Side-chain substitutions in a nanobody against the RamQ ferredoxin-type domain

The target was the 2Fe-2S ferredoxin-type domain of RamQ, a corrinoid activation enzyme from Eubacterium limosum. All structures and binding outcomes here were predicted in silico rather than measured.

Target sequence: MRVLFPLLEEEIDVSQESLVSDVCASIGLPLNLVCGGKGRCKKCLVNVKENGEMKEVLACQYSVSDGMEIYASREQ

Starting design, a 124-residue nanobody (VHH): EVQVVESGGGLVQPGGSLRLSCAASGFTFSADRVRFAWYRQAPGNQHERVAIIYTEVVTSYRDSVKGRFTISRDNAKNTGYLQMNSLKSEDTAVYYCATTAKISLGRFSDEEYWGQGTQVTVSS

In silico complex, binder last:
Amino acid sequence: MRVLFPLLEEEIDVSQESLVSDVCASIGLPLNLVCGGKGRCKKCLVNVKENGEMKEVLACQYSVSDGMEIYASREQ
Amino acid sequence: EVQVVESGGGLVQPGGSLRLSCAASGFTFSADRVRFAWYRQAPGNQHERVAIIYTEVVTSYRDSVKGRFTISRDNAKNTGYLQMNSLKSEDTAVYYCATTAKISLGRFSDEEYWGQGTQVTVSS
């Protein structure tokens, strides 16, 4: 899977199904991804573009897909 | 202390293959927390990141090497690898392995430990 980070100008390869939050954490992004799976904190919200459609998703509950663009940055 | 040792460089014809190894040792924490990056520098050029492996499933490549180079790791040996196929003259450079136990995006300034470099020469 190819996952893009346009704000960082990075292209990441992910070889198995992964959550958006796990991919971000692997590359050291300072997202507030400490929602604990409860969905109440809304701090893990991130904008993604998937199949040409911009969406706001909970990074801790949403899986990456091939060609997905994740609009996360170091500073938020 | 922490040591990083590269191997596998050499002289090869265009279209050939080489496999670089980066052996890391001396860390005081588990091997799965050590990530590997390969950088290269040709004479007269700035260094550039070639490939990085953040985890066994999360990697990144420079556009000019995609489809030709494959980065991998063996956590049991605490070793990173760079398989270089379809080599071109433009790939001629000194290749450096860099590593850190810190989780970061992997810019040049993020790397804590560097090997001595291994020469790769692609010439007909």

Residues are numbered sequentially along each chain, without an antibody numbering scheme.

The starting design sat with its CDR2 alongside a target strand. Binder V57 and T59 made backbone-to-backbone hydrogen bonds with target S15 and D13, respectively, and V57 also rested against target Q16. Binder S60 hydrogen-bonded to the backbone of target E11 and lay against I12. On a nearby target helix, S26 and I27 supported binder Y54, and S26 also met binder V58. From the binder's framework, R49 formed a salt bridge with target E10 and K66 with target E11, while binder D63 placed a like charge near E11.

1. S60Y was predicted to diminish binding sharply relative to the starting design. The binder's serine had hydrogen-bonded to the backbone of target E11 and nestled against I12, whereas the tyrosine variant could not be placed reliably on the target. A side chain so close to the partner's backbone probably had little room, and a tyrosine hydroxyl would reach too far to replace that of serine.

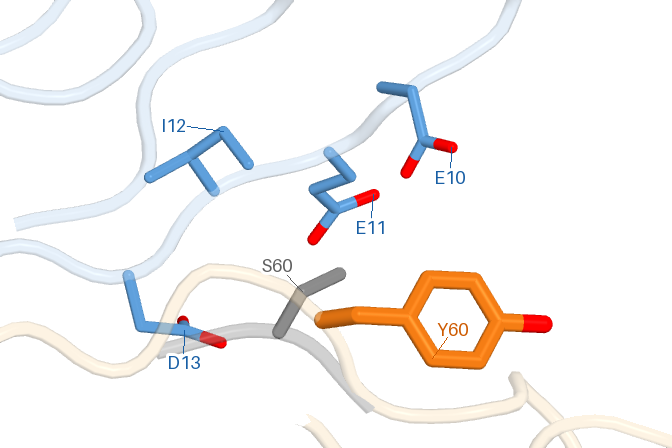
S60Y overlaid on the earlier pose near target E10, E11, I12 and D13, with the old side chain gray, the new one orange and target residues blue. These views use one predicted model apiece and draw its polar contacts as dashes; the text goes by what most predictions agree on, which may be fewer bonds.

2. With V57T/R107G, computed binding went down. Binder T57 kept valine's backbone hydrogen bond to target S15 and its contact with Q16. In CDR3, R107 had lacked a consistent partner, and G107 only grazed target G28. These contacts did not explain the loss, and neither substitution could be singled out.

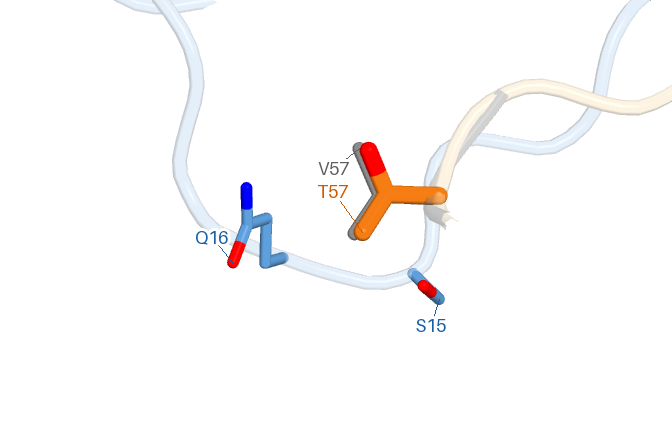
V57T beside target S15 and Q16.

3. Y54L/V57T underperformed the starting design in silico by a wide margin. Binder Y54 had covered target S26 and I27, and V57 had paired with target S15, but the variant had no dependable binding mode. Because T57 had preserved its contacts in trial 2, suspicion fell on Y54L, which kept a hydrophobic side chain but gave up the flat ring and hydroxyl.

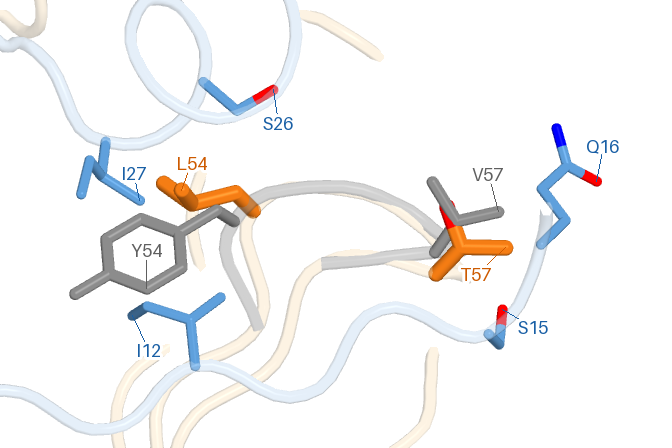
Y54L/V57T overlaid on the earlier pose, with target I12, S15, Q16, S26 and I27.

4. Predicted affinity was far lower for Y54L/E56Y. Binder E56 had only brushed target S15, so it had less contact to lose than Y54 on the target helix. Again, no convincing complex emerged. The shared Y54L was the likelier cause, although a bulky tyrosine at position 56 could have added to the damage.

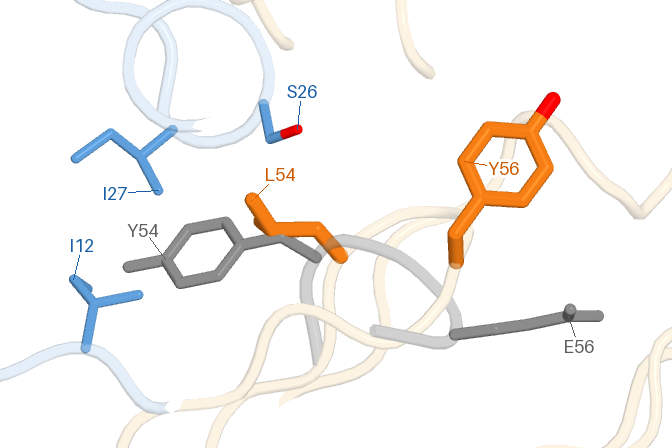
Y54L/E56Y superimposed on the earlier pose, with target I12, S26 and I27.

5. The modelled interaction got much weaker with S60Y/L105I. Binder Y60 made only glancing contact with target E11, losing serine's hydrogen bond and its fit against target I12. Neither leucine nor isoleucine at binder position 105 held a lasting contact. Since S60Y alone had caused a large drop, it was probably sufficient here too. The starting design remained the best design so far.

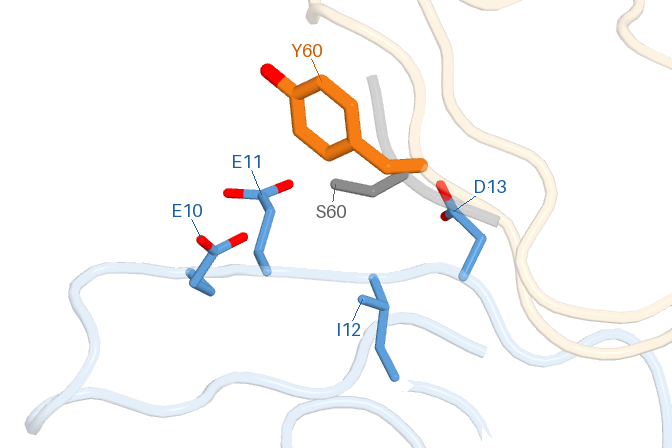
S60Y beside target E10, E11, I12 and D13.

6. V57H/Y61S was predicted to boost binding. Binder H57 retained the backbone pairing with target S15 and the packing against Q16, and added hydrogen bonds to both residues. Unlike valine, histidine has ring nitrogens that can donate or accept hydrogen bonds, which plausibly suited this polar loop. Binder position 61 stayed in marginal contact with target D13, while binder K66 gained a salt bridge to that aspartate. The contacts made H57 an attractive explanation, but neither substitution was tested alone. Both were carried forward in the best design so far.

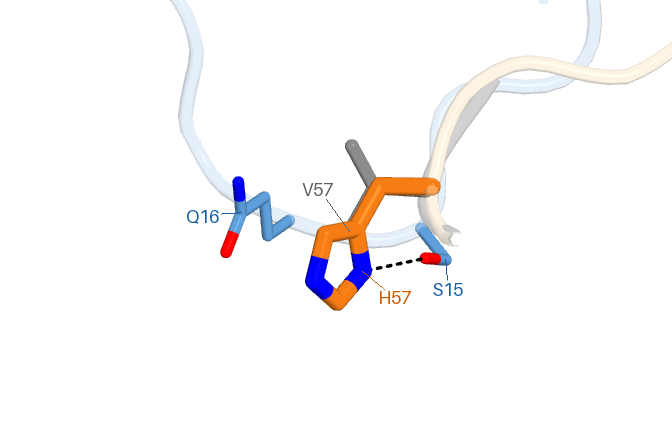
V57H beside target S15 and Q16.

7. Against that new baseline, H57G/L105G sent computed binding steeply down. Binder H57 had engaged target S15 and Q16, while L105 had only skimmed target P30. The variant could not be positioned with confidence. Glycine at 57 removed the hydrogen-bonding side chain and may have loosened the paired backbone, though this trial alone could not separate the substitutions.

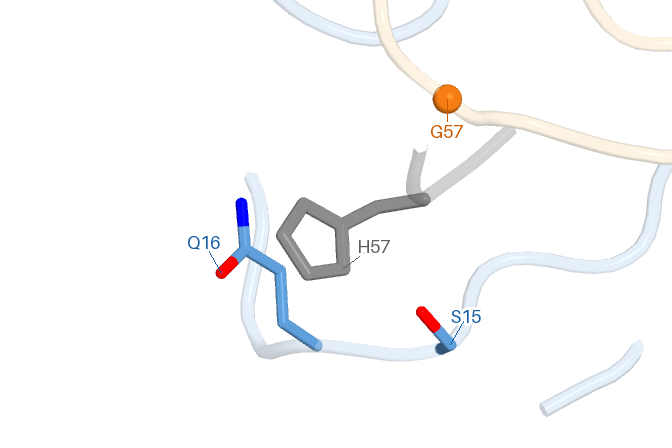
H57G overlaid on the earlier pose, with target S15 and Q16.

8. L105F/F108M gave lower predicted affinity. In the best design so far, binder F108 lay against target I27 and G28, but M108 scarcely reached G28. Binder F105 also lost leucine's faint contact with target P30. A flexible methionine may have covered the end of the helix less well than a rigid aromatic ring, although L105F could have contributed.

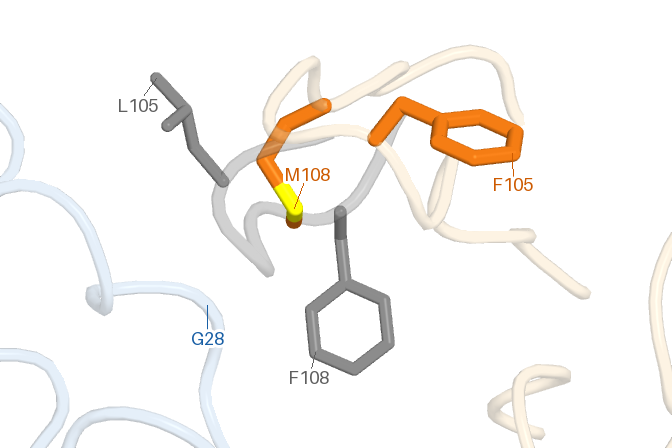
L105F/F108M near target G28, with the old binder laid onto the new pose.

9. Y54G/L105S greatly underperformed in silico. Glycine removed the binder's ring from target S26 and I27, serine replaced a leucine at the fringe of target P30, and no reliable arrangement of the partners remained. The lost tyrosine packing seemed the larger sacrifice, but the paired change left that uncertain.

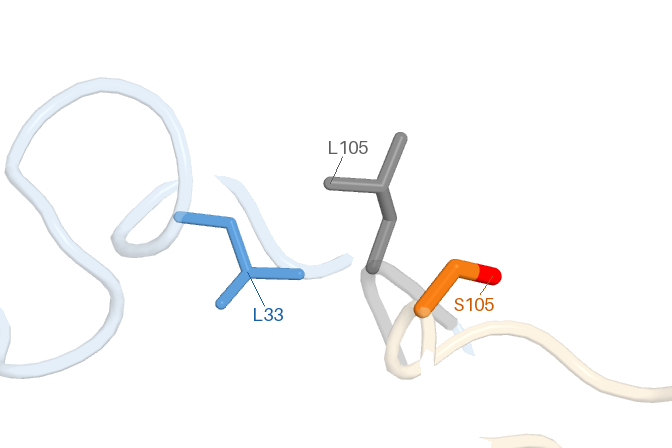
L105S superimposed on the earlier pose, with target L33.

10. For T55H/F108E, the modelled interaction became far weaker. Binder H55 made fuller contact with target S26 than threonine had. Binder E108, however, only grazed target I27, where phenylalanine had covered I27 and G28. A carboxylate is costly to strip of water and gains little from a nonpolar surface, so F108E may have outweighed any benefit at position 55.

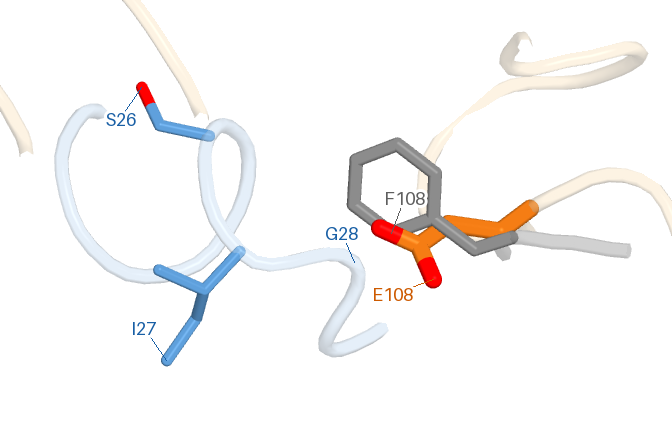
F108E beside target S26, I27 and G28.

11. Computed binding went down with K102L alone. In the best design so far, this CDR3 lysine hydrogen-bonded to the backbone of target A25, whereas leucine found no stable contact. Backbone carbonyls near the end of a helix are often free to accept a hydrogen bond. Leucine's side chain has no donor to offer, which probably accounted for the decline.

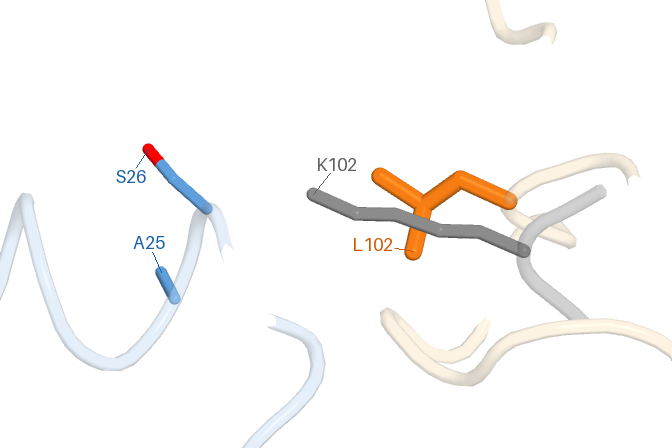
K102L beside target A25 and S26.

12. Y54G by itself was predicted to diminish binding severely. Without the binder's tyrosine against target S26 and I27, there was no trustworthy docked structure. This substitution was therefore enough to produce a drop like that in trial 9, without L105S. Lost packing was a likely reason, perhaps compounded by a more flexible CDR2.

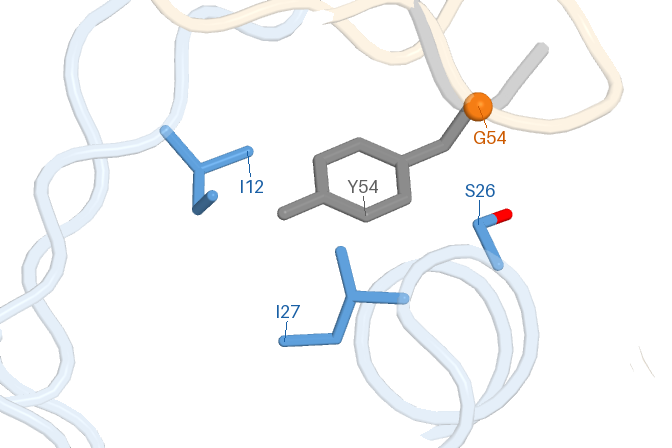
Y54G overlaid on the earlier pose, with target I12, S26 and I27.

13. L105I/G106K underperformed the best design so far in silico. The light contact at binder position 105 shifted from target P30 to G28 and L29. Binder K106 settled against target P30, where glycine had merely brushed A25, G28 and P30. The contacts offered no clear reason for the loss. Possibly the loop needed a backbone shape that glycine adopts more easily, but neither substitution was isolated.

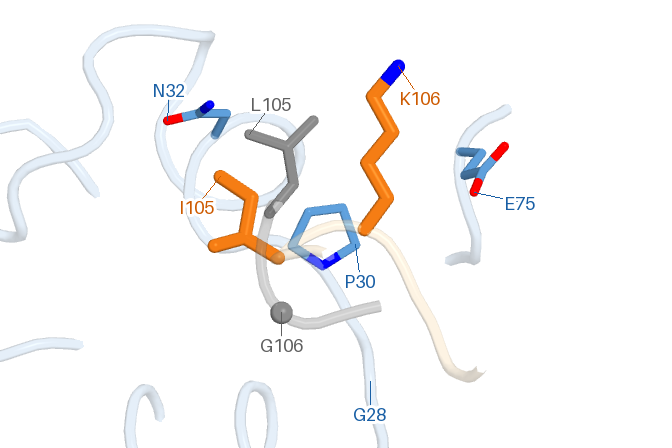
L105I/G106K with target G28, P30, N32 and E75, the old binder laid onto the new pose.

14. Predicted affinity was lower after T59N. The binder's backbone hydrogen bond with target D13 persisted, so the contacts left the result unexplained. Threonine is branched at its beta carbon and favors an extended strand more than asparagine does, so it may have held this segment in a better shape for pairing.

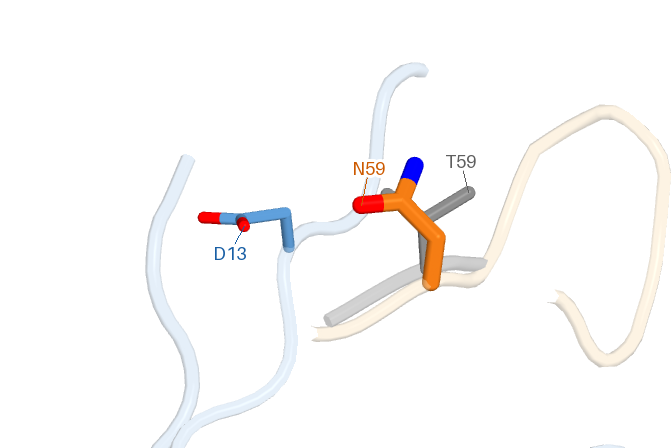
T59N beside target D13.

15. V58Y/S60D made the modelled interaction much weaker. Binder V58 had rested on target S26 and S60 had bonded to the backbone of target E11, but the variant's placement was uncertain. Tyrosine may have crowded the helix, while aspartate would have brought negative charge toward target E10, E11 and D13. Either substitution, or both, could have been responsible.

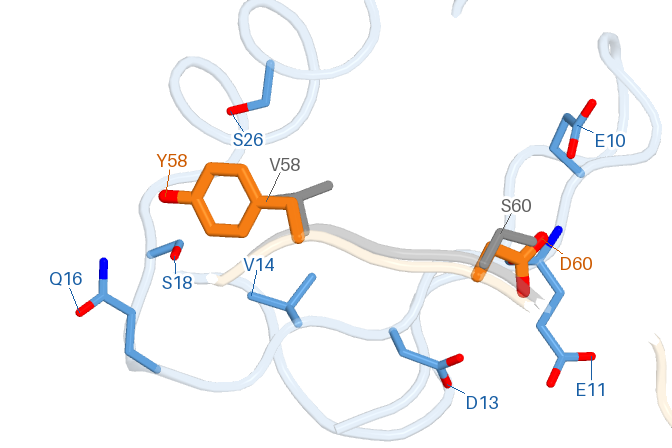
V58Y/S60D overlaid on the earlier pose, with target residues including E10, E11, D13 and S26.

16. With Y54E/R107T, computed binding fell a long way. Binder R107 had been only loosely in touch with target G28, P30 and R74, whereas Y54 had lain against S26 and I27. No well-defined complex was obtained. Trading an aromatic ring for a charge beside isoleucine was the more plausible cause, in keeping with the other changes at position 54.

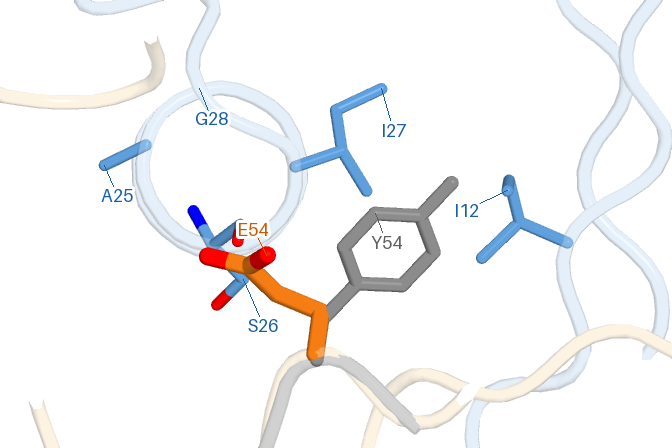
Y54E superimposed on the earlier pose, with target I12, A25, S26, I27 and G28.

17. Y54S/K102L had far lower predicted affinity. It removed both the binder's ring over target S26 and I27 and its hydrogen-bond donor to target A25, leaving the binding orientation unresolved. K102L alone had cost less, which suggested that Y54S added substantially to the loss. A hydroxyl on a short side chain apparently could not stand in for tyrosine.

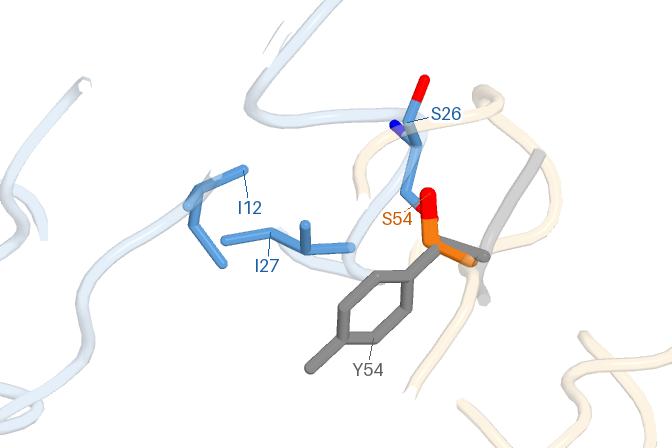
Y54S overlaid on the earlier pose, with target I12, S26 and I27.

18. L105G outperformed the best design so far in silico and was kept. Binder position 105 only skimmed target P30 both before and after, so its own contacts did not explain the gain. Glycine may have let CDR3 settle more comfortably, and binder R107 did now lie more fully against target P30. The result also pointed to H57G as the likely source of the loss in trial 7, where a helpful substitution seems to have been masked by its partner.

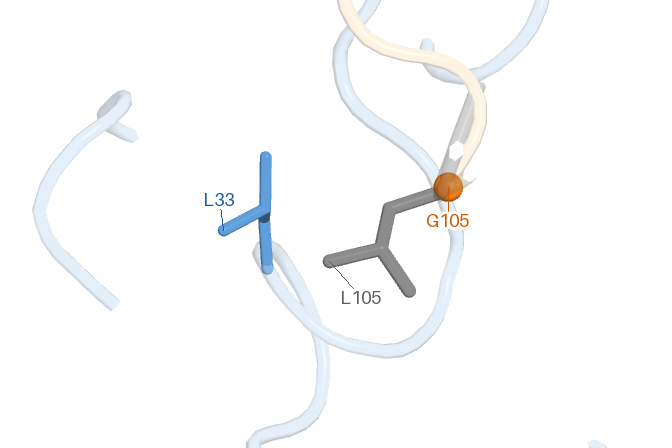
L105G shown with target L33.

The best design overall carried V57H/Y61S/L105G. Its predicted affinity was higher than that of the starting design, and its interface was modelled with confidence.

Final sequence: EVQVVESGGGLVQPGGSLRLSCAASGFTFSADRVRFAWYRQAPGNQHERVAIIYTEHVTSSRDSVKGRFTISRDNAKNTGYLQMNSLKSEDTAVYYCATTAKISGGRFSDEEYWGQGTQVTVSS

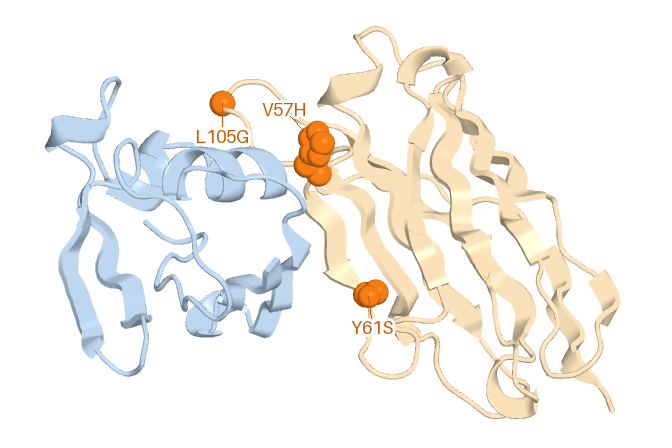
The whole final complex, with the target pale blue, the binder pale orange and the side chains that differ from the start as orange spheres.

Along the target's acidic strand and the adjoining polar loop, the predictions favored backbone pairing by CDR2, with histidine at binder position 57 to hydrogen-bond to target S15 and Q16, a strand-forming threonine at 59 and a small, neutral serine at 60. The gain with H57 was seen only together with S61. The binder's positively charged R49 and K66 complemented target E10, E11 and D13, although neither was varied.

Around the target helix, the predictions favored aromatic side chains at binder positions 54 and 108 to cover target S26, I27 and G28, and a donor such as lysine at 102 for the backbone of target A25. The evidence was firmer for Y54 than for F108, which was never changed alone. At the edge of the interface, glycine was preferred to leucine at binder position 105. The clearest things to avoid were losing the ring at 54, adding bulk at 60, placing asparagine at 59 and removing the donor at 102. Paired substitutions also argued against glycine at 57 and negative charge at 54, 60 or 108.